# Reading an antibody interface one substitution at a time

Target, the EfeO-type cupredoxin-like domain-containing protein from Candidatus Azambacteria: MHQVLIKNSVYAPPTIIVKSGDTIQWINQDKVSHTTTSVKGLFNSGTIQSGGKWVYKINLKKGVYQYYCAIHPNKMKGTLTVE

Starting design, heavy and light variable domains, each numbered sequentially from its first residue: VH: EVKLLESGGGLVQPGGSLKLSCAASGFTFSDHNMNWVRQAPGKGLEWIGEIGKPGTIINYTPSLKDKFIISRDNAKNTLYLQMIKVRSEDTALYYCVRETTGESYGFSWGQGTLVTVSA VL: QAVVTQESALTTSPGETVTLTCRSSTGAVTDSHLANWVQEKPDHLFTGLIGGTNKRVPGVPARFSGSLIGDKAALTITGAQTEDEAIYFCALYYRFTYVFGGGTKLTVL

Every structure and every binding effect described here is computed, not measured in a laboratory.

## Light Tyr93 to Val

What happens when light Tyr93, in the third light-chain loop (CDR-L3), becomes Val? In the starting design, which is the first reference, the tyrosine packs against target Lys40 and Gln66.

Result: the variant is far inferior by the score, and the reference stays. The model no longer places the binder with confidence, so there are no new contacts to read. A likely reason is size: valine is much smaller and has no aromatic ring to cover the lysine.

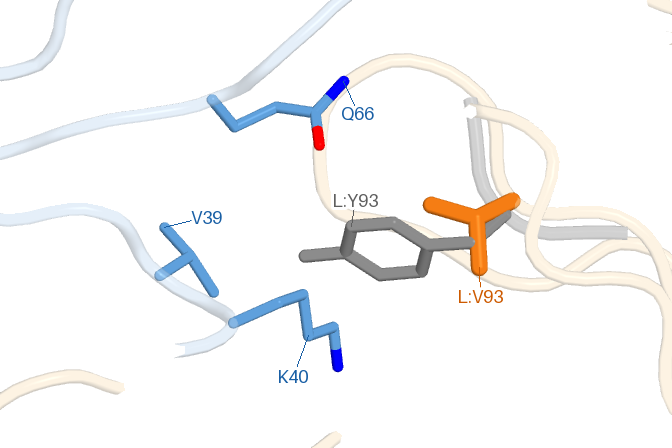
Light Tyr93 to Val laid onto the reference's pose, with the old side chain in gray, the new one in orange and target Val39, Lys40 and Gln66 in blue. The close-ups each come from a single predicted structure, whose polar contacts are dashed; the discussion ignores those that don't recur across predictions.

## Light Leu34 to His, light Tyr93 to His, light Phe96 to Leu

Can three light-chain positions change together? Leu34, in CDR-L1, packs on target Lys40. Tyr93 covers Lys40 and Gln66, and Phe96, also in CDR-L3, packs on Val39, Gln66 and Lys77.

Result: this combination is computed to be strongly unfavorable, and the reference is unchanged. No trustworthy pose emerges. All three replacements alter greasy or aromatic surface, which may matter, but the trial cannot say which one does the harm.

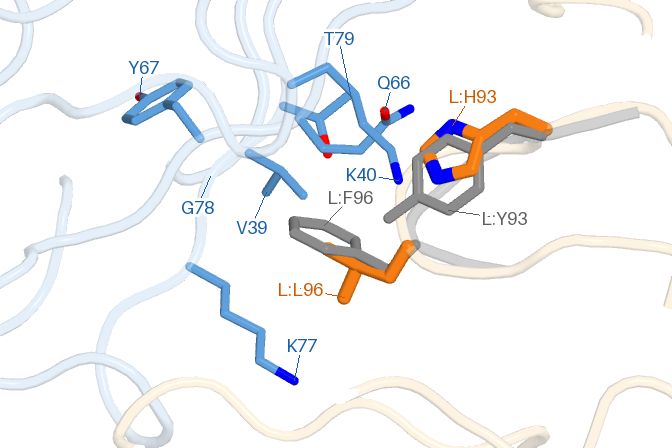
Light Phe96 to Leu and Tyr93 to His on the reference's pose, near target Val39, Lys40, Gln66, Tyr67, Lys77, Gly78 and Thr79.

## Heavy Ile58 to Asn, light Thr30 to Val, light Ser32 to Arg

How does the design respond to edits on both chains? Heavy Ile58, in CDR-H2, uses its backbone to hydrogen-bond target Asn74. Light Thr30 only grazes Lys62 and Gly63. Light Ser32 packs on Gly63 and Tyr65, and its side chain hydrogen-bonds to the backbone of Val64.

Result: far inferior by the score, so nothing is carried forward. The binding pose is lost to the model. Arginine is far larger than serine and may not fit beside Gly63, though the other two edits could share the blame.

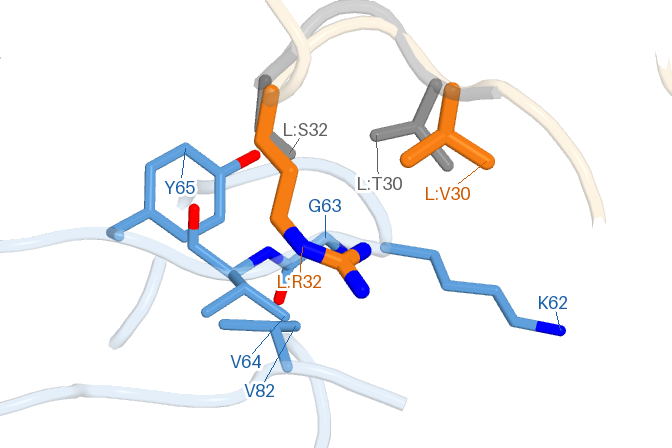
Light Ser32 to Arg and Thr30 to Val on the reference's pose, near target Lys62, Gly63, Val64, Tyr65 and Val82.

## Heavy Glu50 to Trp, heavy Gly55 to Phe, light Thr30 to Ala

What if two bulky aromatics enter CDR-H2 while a light-chain residue shrinks? Heavy Glu50 forms a salt bridge with target Lys40. Heavy Gly55 lies lightly against Ala70 and Pro73, and light Thr30 is again at the margin, by Lys62 and Gly63.

Result: the score puts this variant far below the reference, which remains in place. Its pose is uncertain. Tryptophan cannot supply the negative charge that glutamate offers Lys40, a plausible but unisolated cause.

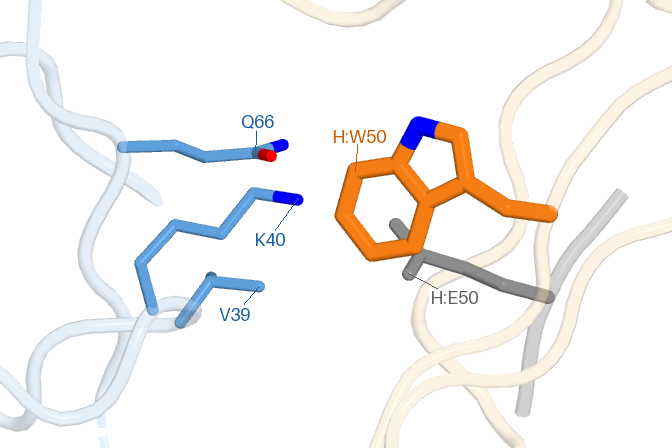
Heavy Glu50 to Trp, shown with target Val39, Lys40 and Gln66.

## Heavy Glu99 to Leu, light Ser32 to Asn, light Arg95 to Ile

Does the interface accept a leucine in CDR-H3 alongside two light-chain changes? Heavy Glu99 makes a salt bridge with target Lys40. Light Ser32 sits on Gly63 and Tyr65 and bonds to the Val64 backbone. Light Arg95 has only fleeting contact with Val64, Gln66 and Thr79.

Result: this set is computed to be highly unfavorable, and the reference holds. Again the model cannot settle on a pose. Leucine's lack of charge opposite Lys40 is one possible reason, but the three effects are entangled.

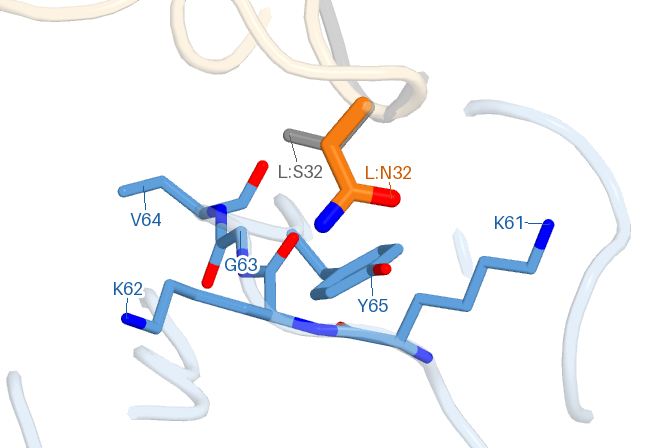
Light Ser32 to Asn on the reference's pose, with target Lys61, Lys62, Gly63, Val64 and Tyr65.

## Heavy Asn33 to Trp, heavy Glu99 to Asp, light Leu34 to Phe

What do two larger aromatics and a shorter acid do together? Heavy Asn33, in CDR-H1, makes slight contact with target Val39 and Lys40. Heavy Glu99 is salt-bridged to Lys40, and light Leu34 packs on the same lysine.

Result: the variant is level with the reference by the score and is not adopted. Trp33 now packs on Val39, Lys40 and Tyr68, Asp99 keeps the salt bridge, and Phe34 reaches Leu42 as well as Lys40. Against that, heavy Thr56 loses Tyr68, heavy Ile58 loses its bond to Asn74, and light Tyr93 loses Gln66. These gains and losses may roughly cancel.

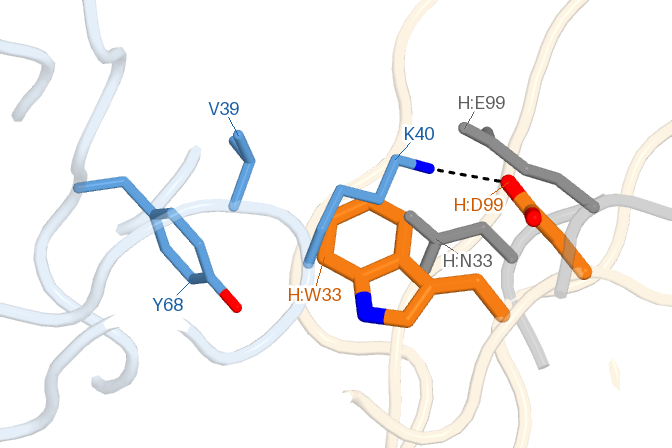
Heavy Asn33 to Trp and Glu99 to Asp, beside target Val39, Lys40 and Tyr68.

## Heavy Glu99 to Trp

And if Glu99 alone becomes a large aromatic? In the reference it is the acid paired with target Lys40.

Result: far inferior by the score, with no reliable pose; the reference stands. With no other edit present, the predicted loss belongs to this substitution. Missing negative charge is the likely reason, since aspartate kept the salt bridge in the preceding variant.

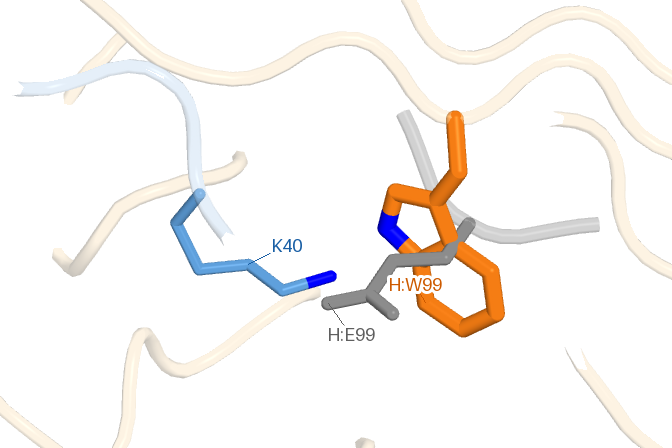
Heavy Glu99 to Trp, with target Lys40.

## Heavy Glu50 to Ile, heavy Gly55 to Asn, light Ser32 to Thr

Do gentler changes in size suit these three positions? Heavy Glu50 pairs with target Lys40, heavy Gly55 skims Ala70 and Pro73, and light Ser32 contacts Gly63, Val64 and Tyr65.

Result: computed to be very unfavorable, so the reference does not move. The model finds no dependable arrangement. Isoleucine removes a charge facing Lys40, which could contribute, but nothing here separates the three edits.

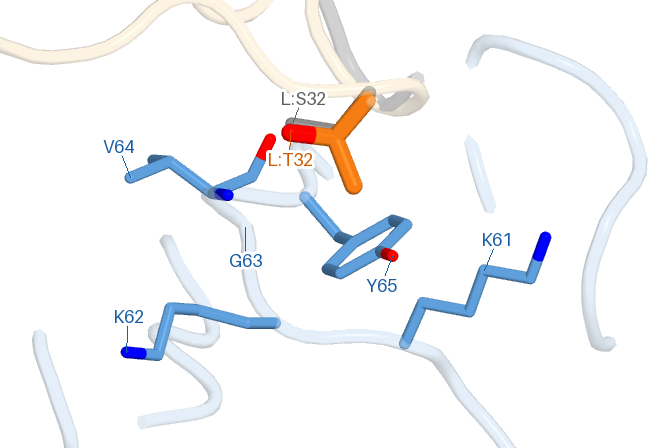
Light Ser32 to Thr on the reference's pose, near target Lys61, Lys62, Gly63, Val64 and Tyr65.

## Heavy Thr56 to Asn

How does a more polar side chain do at heavy position 56? Thr56, in CDR-H2, packs on target Tyr68.

Result: superior by the score. This variant becomes the new reference, and Asn56 is carried forward. Oddly, Asn56 has no lasting contact of its own, while neighboring heavy Ile57 gains packing on Pro73. The contacts only partly account for the predicted improvement.

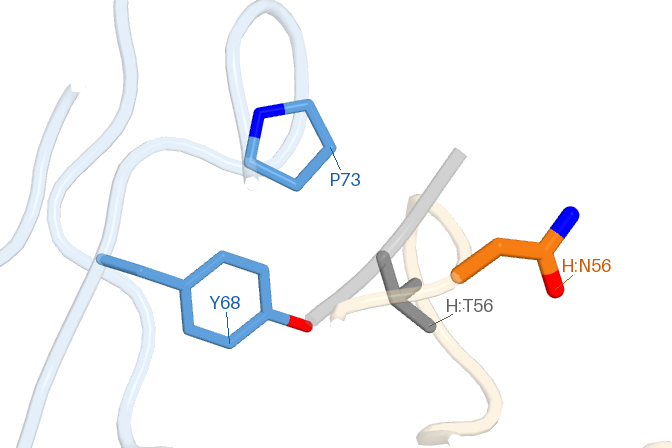
Heavy Thr56 to Asn, with target Tyr68 and Pro73.

## Heavy Thr101 to Gly, heavy Tyr105 to Ser, light Arg95 to Asn

What do three smaller residues do at the edges of the interface? Heavy Thr101, in CDR-H3, just meets target Lys40. Heavy Tyr105, in the same loop, has no steady target contact, and light Arg95 lightly touches Thr15, Gln66 and Thr79.

Result: the variant falls far below the reference by the score and is dropped. No firm pose is predicted. Such slight contacts do not explain so large a drop.

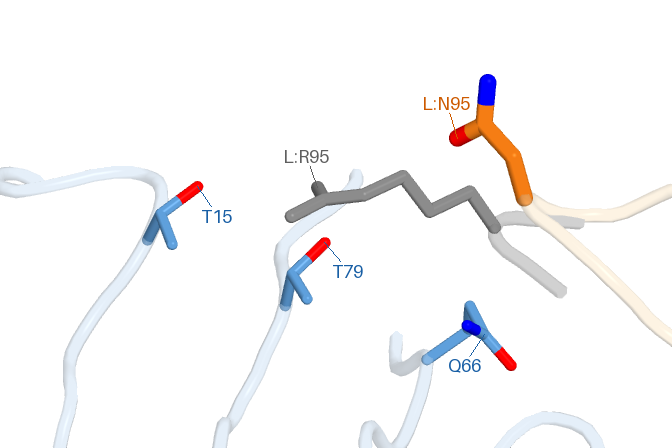
Light Arg95 to Asn, with target Thr15, Gln66 and Thr79.

## Light Tyr98 to Ile

Is light Tyr98, in CDR-L3, replaceable by an aliphatic residue? It makes only minor contact with target Lys40.

Result: computed to be strongly unfavorable, and the reference is kept. The pose becomes unreliable. Isoleucine lacks both the ring and the hydroxyl, which probably matters, though the small starting contact would not have foretold the size of the effect.

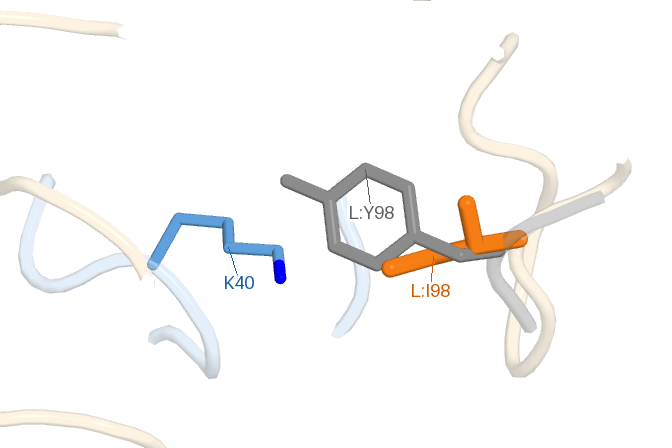
Light Tyr98 to Ile, beside target Lys40.

## Heavy Asn33 to Glu, heavy Gly102 to Ala, light Tyr98 to Asp

Could extra acids near a lysine help? In the current reference, the side chain of heavy Asn33 hydrogen-bonds to the backbone of target Val39. Heavy Gly102, in CDR-H3, and light Tyr98 each lie lightly against Lys40.

Result: far inferior by the score; the reference survives. The model gives no convincing pose. Aspartate loses the aromatic ring of Tyr98, as isoleucine did, but the other edits may also weigh in.

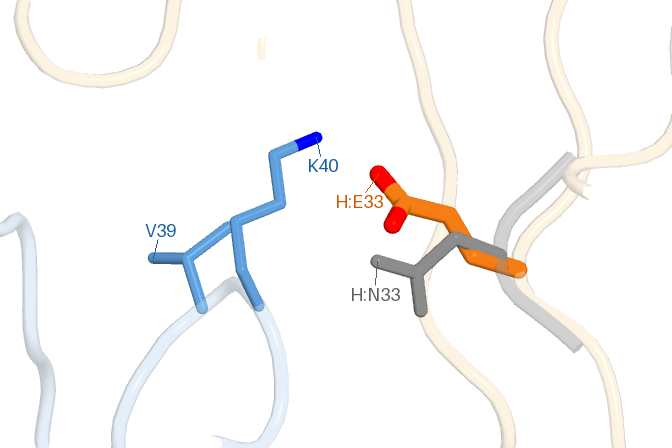
Heavy Asn33 to Glu on the reference's pose, near target Val39 and Lys40.

## Heavy Asn33 to His, heavy Gly55 to Ala, light Phe96 to Met

What follows from three fairly modest swaps? Heavy Asn33 bonds to the Val39 backbone, heavy Gly55 brushes target Tyr68, Ala70 and Pro73, and light Phe96 packs on Val39, Gln66 and Lys77.

Result: this trio is computed to be far less favorable, leaving the reference as it was. Confidence in the pose disappears. Methionine is greasy but not aromatic, a possible factor that the trial does not isolate.

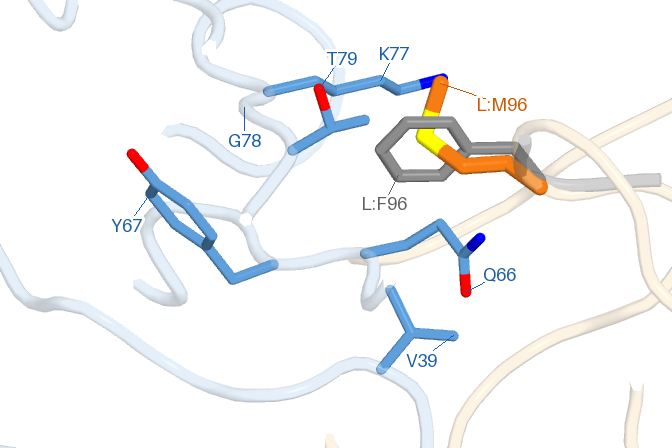
Light Phe96 to Met on the reference's pose, near target Val39, Gln66, Tyr67, Lys77, Gly78 and Thr79.

## Heavy Asn59 to Ser, heavy Tyr105 to Leu, light Arg95 to Lys

Does preserving the charge at light position 95 combine well with two heavy-chain edits? Heavy Asn59, in CDR-H2, hydrogen-bonds to target Lys77. Heavy Tyr105 lacks a steady contact, and light Arg95 grazes Thr15, Gln66 and Thr79.

Result: inferior by a wide margin in the score, so all three are discarded. The binder cannot be placed confidently. Serine is shorter than asparagine and may not reach Lys77, but the cause remains unresolved.

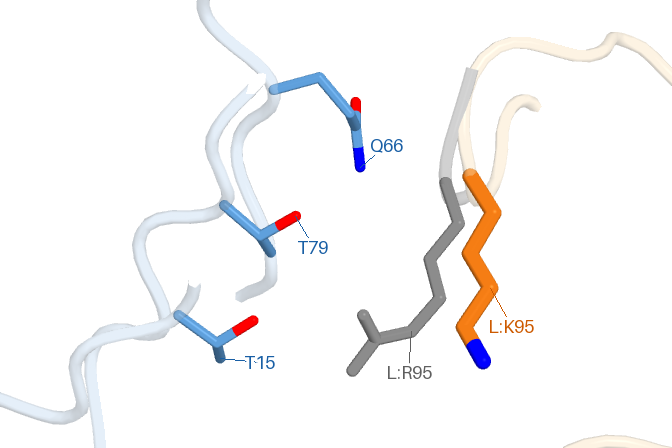
Light Arg95 to Lys, with target Thr15, Gln66 and Thr79.

## Light Leu34 to Phe

What does phenylalanine do here on its own, now that heavy Asn56 is in place? Light Leu34 packs on target Lys40.

Result: far superior by the score. Phe34 is carried forward in a new reference. It packs on Lys40 and Leu42, while light Tyr93 adds Val39 and heavy Pro54 adds Ala70. Heavy Glu50 loses its salt bridge to Lys40, so the predicted gain comes despite a lost charge pair. The larger aromatic surface is a likely contributor.

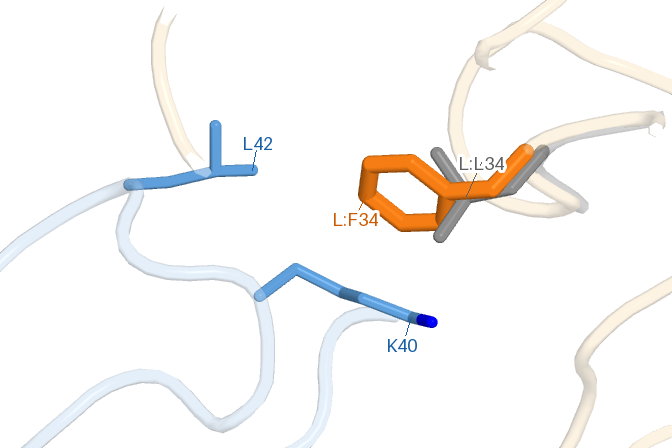
Light Leu34 to Phe, with target Lys40 and Leu42.

## Heavy Pro54 to Ala

Can heavy Pro54, in CDR-H2, be trimmed? It packs on target Thr37 and Ala70, and its backbone hydrogen-bonds to Tyr68.

Result: far inferior by the score, and the reference remains. Ala54 has no stable target contact. Heavy Asn56 gains a bond to the Ala70 backbone, but heavy Lys53 loses its backbone bond to Tyr68, heavy Ile57 loses Lys77 and light Tyr93 loses Val39. Alanine's smaller surface probably supports this region less well.

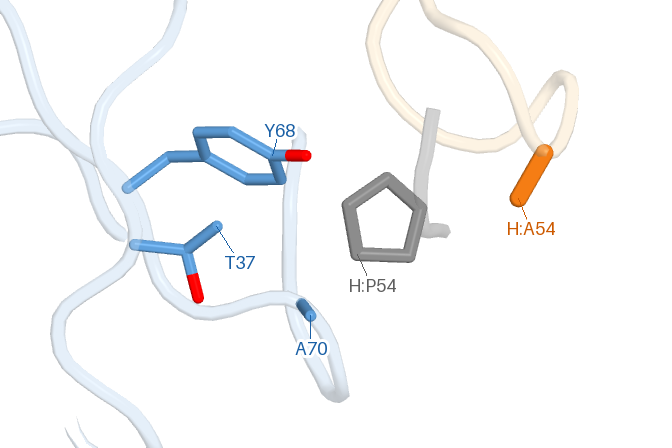
Heavy Pro54 to Ala, with target Thr37, Tyr68 and Ala70.

## Heavy His32 to Tyr, heavy Ile57 to Phe, light Ser32 to Gly

What do two added aromatics and one removed side chain do together? Heavy His32, in CDR-H1, has no steady contact. Heavy Ile57 packs on target Tyr68, Pro73 and Lys77. Light Ser32 packs on Gly63 and Tyr65 and bonds to the Val64 backbone.

Result: superior by the score, and all three substitutions are carried forward. Phe57 keeps its old partners and adds Val39, consistent with its larger surface. Tyr32 still has no steady contact, and Gly32 retains only light ones. The credit cannot be divided among the three.

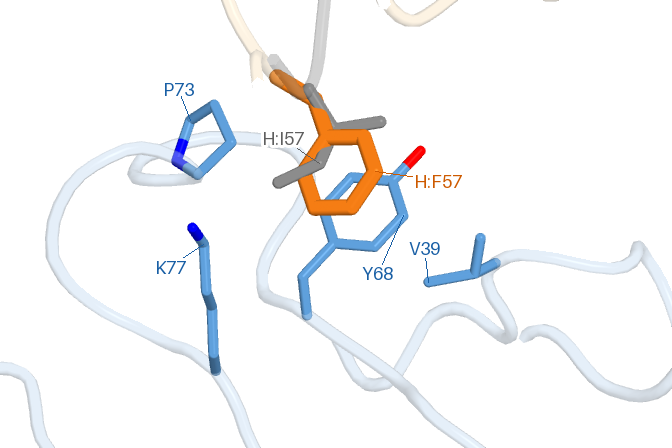
Heavy Ile57 to Phe, with target Val39, Tyr68, Pro73 and Lys77.

## The final design

The last reference is the overall best, and far superior to the starting design by the score. It carries heavy His32 to Tyr, Thr56 to Asn and Ile57 to Phe, with light Ser32 to Gly and Leu34 to Phe.

Final design, heavy and light variable domains: VH: EVKLLESGGGLVQPGGSLKLSCAASGFTFSDYNMNWVRQAPGKGLEWIGEIGKPGNFINYTPSLKDKFIISRDNAKNTLYLQMIKVRSEDTALYYCVRETTGESYGFSWGQGTLVTVSA VL: QAVVTQESALTTSPGETVTLTCRSSTGAVTDGHFANWVQEKPDHLFTGLIGGTNKRVPGVPARFSGSLIGDKAALTITGAQTEDEAIYFCALYYRFTYVFGGGTKLTVL

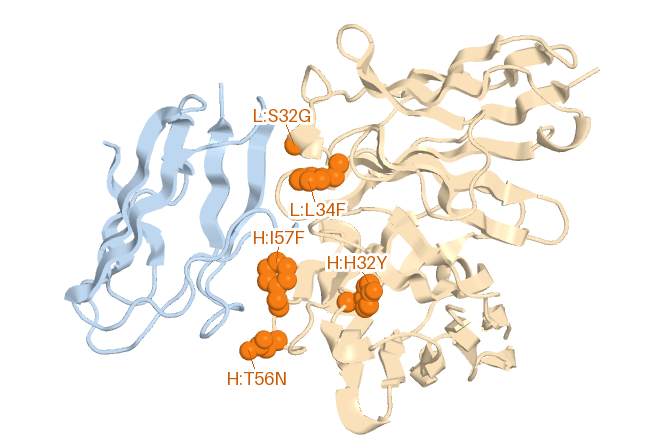
The whole final complex, with the target in pale blue, the binder in pale orange and the side chains that differ from the start as orange spheres.

## What this target wants from a binder

The predictions favor surrounding target Lys40 with an acid and aromatic rings. At heavy 99, glutamate forms the salt bridge; aspartate keeps it in a combination that scores level, while tryptophan alone fails. On the light chain, phenylalanine at 34 and tyrosines at 93 and 98 are favored, and single changes to Val93 or Ile98 are computed to be very costly.

Around Val39, Tyr68, Pro73 and Lys77, the predictions favor broad, greasy side chains. Heavy Phe57 fits that pattern, though it arrived with two other edits. Light Phe96 also belongs here; leucine and methionine appeared only in losing combinations. Heavy Pro54 is best kept over alanine, and heavy Asn59 offers a polar partner for Lys77.

Beside Gly63, Val64 and Tyr65, a small residue at light 32 seems safest. Glycine appears in the best design, while arginine, asparagine and threonine appear only in failed groups, so this lesson is tentative.

The predictions advise against removing the acid at heavy 99 or shrinking the light-chain aromatics. Heavy Glu50 is less clear: its replacements failed only in company, yet its salt bridge vanished in an improved design. Contact lists also have limits, since heavy Asn56 helped by the score without a steady contact when it was introduced.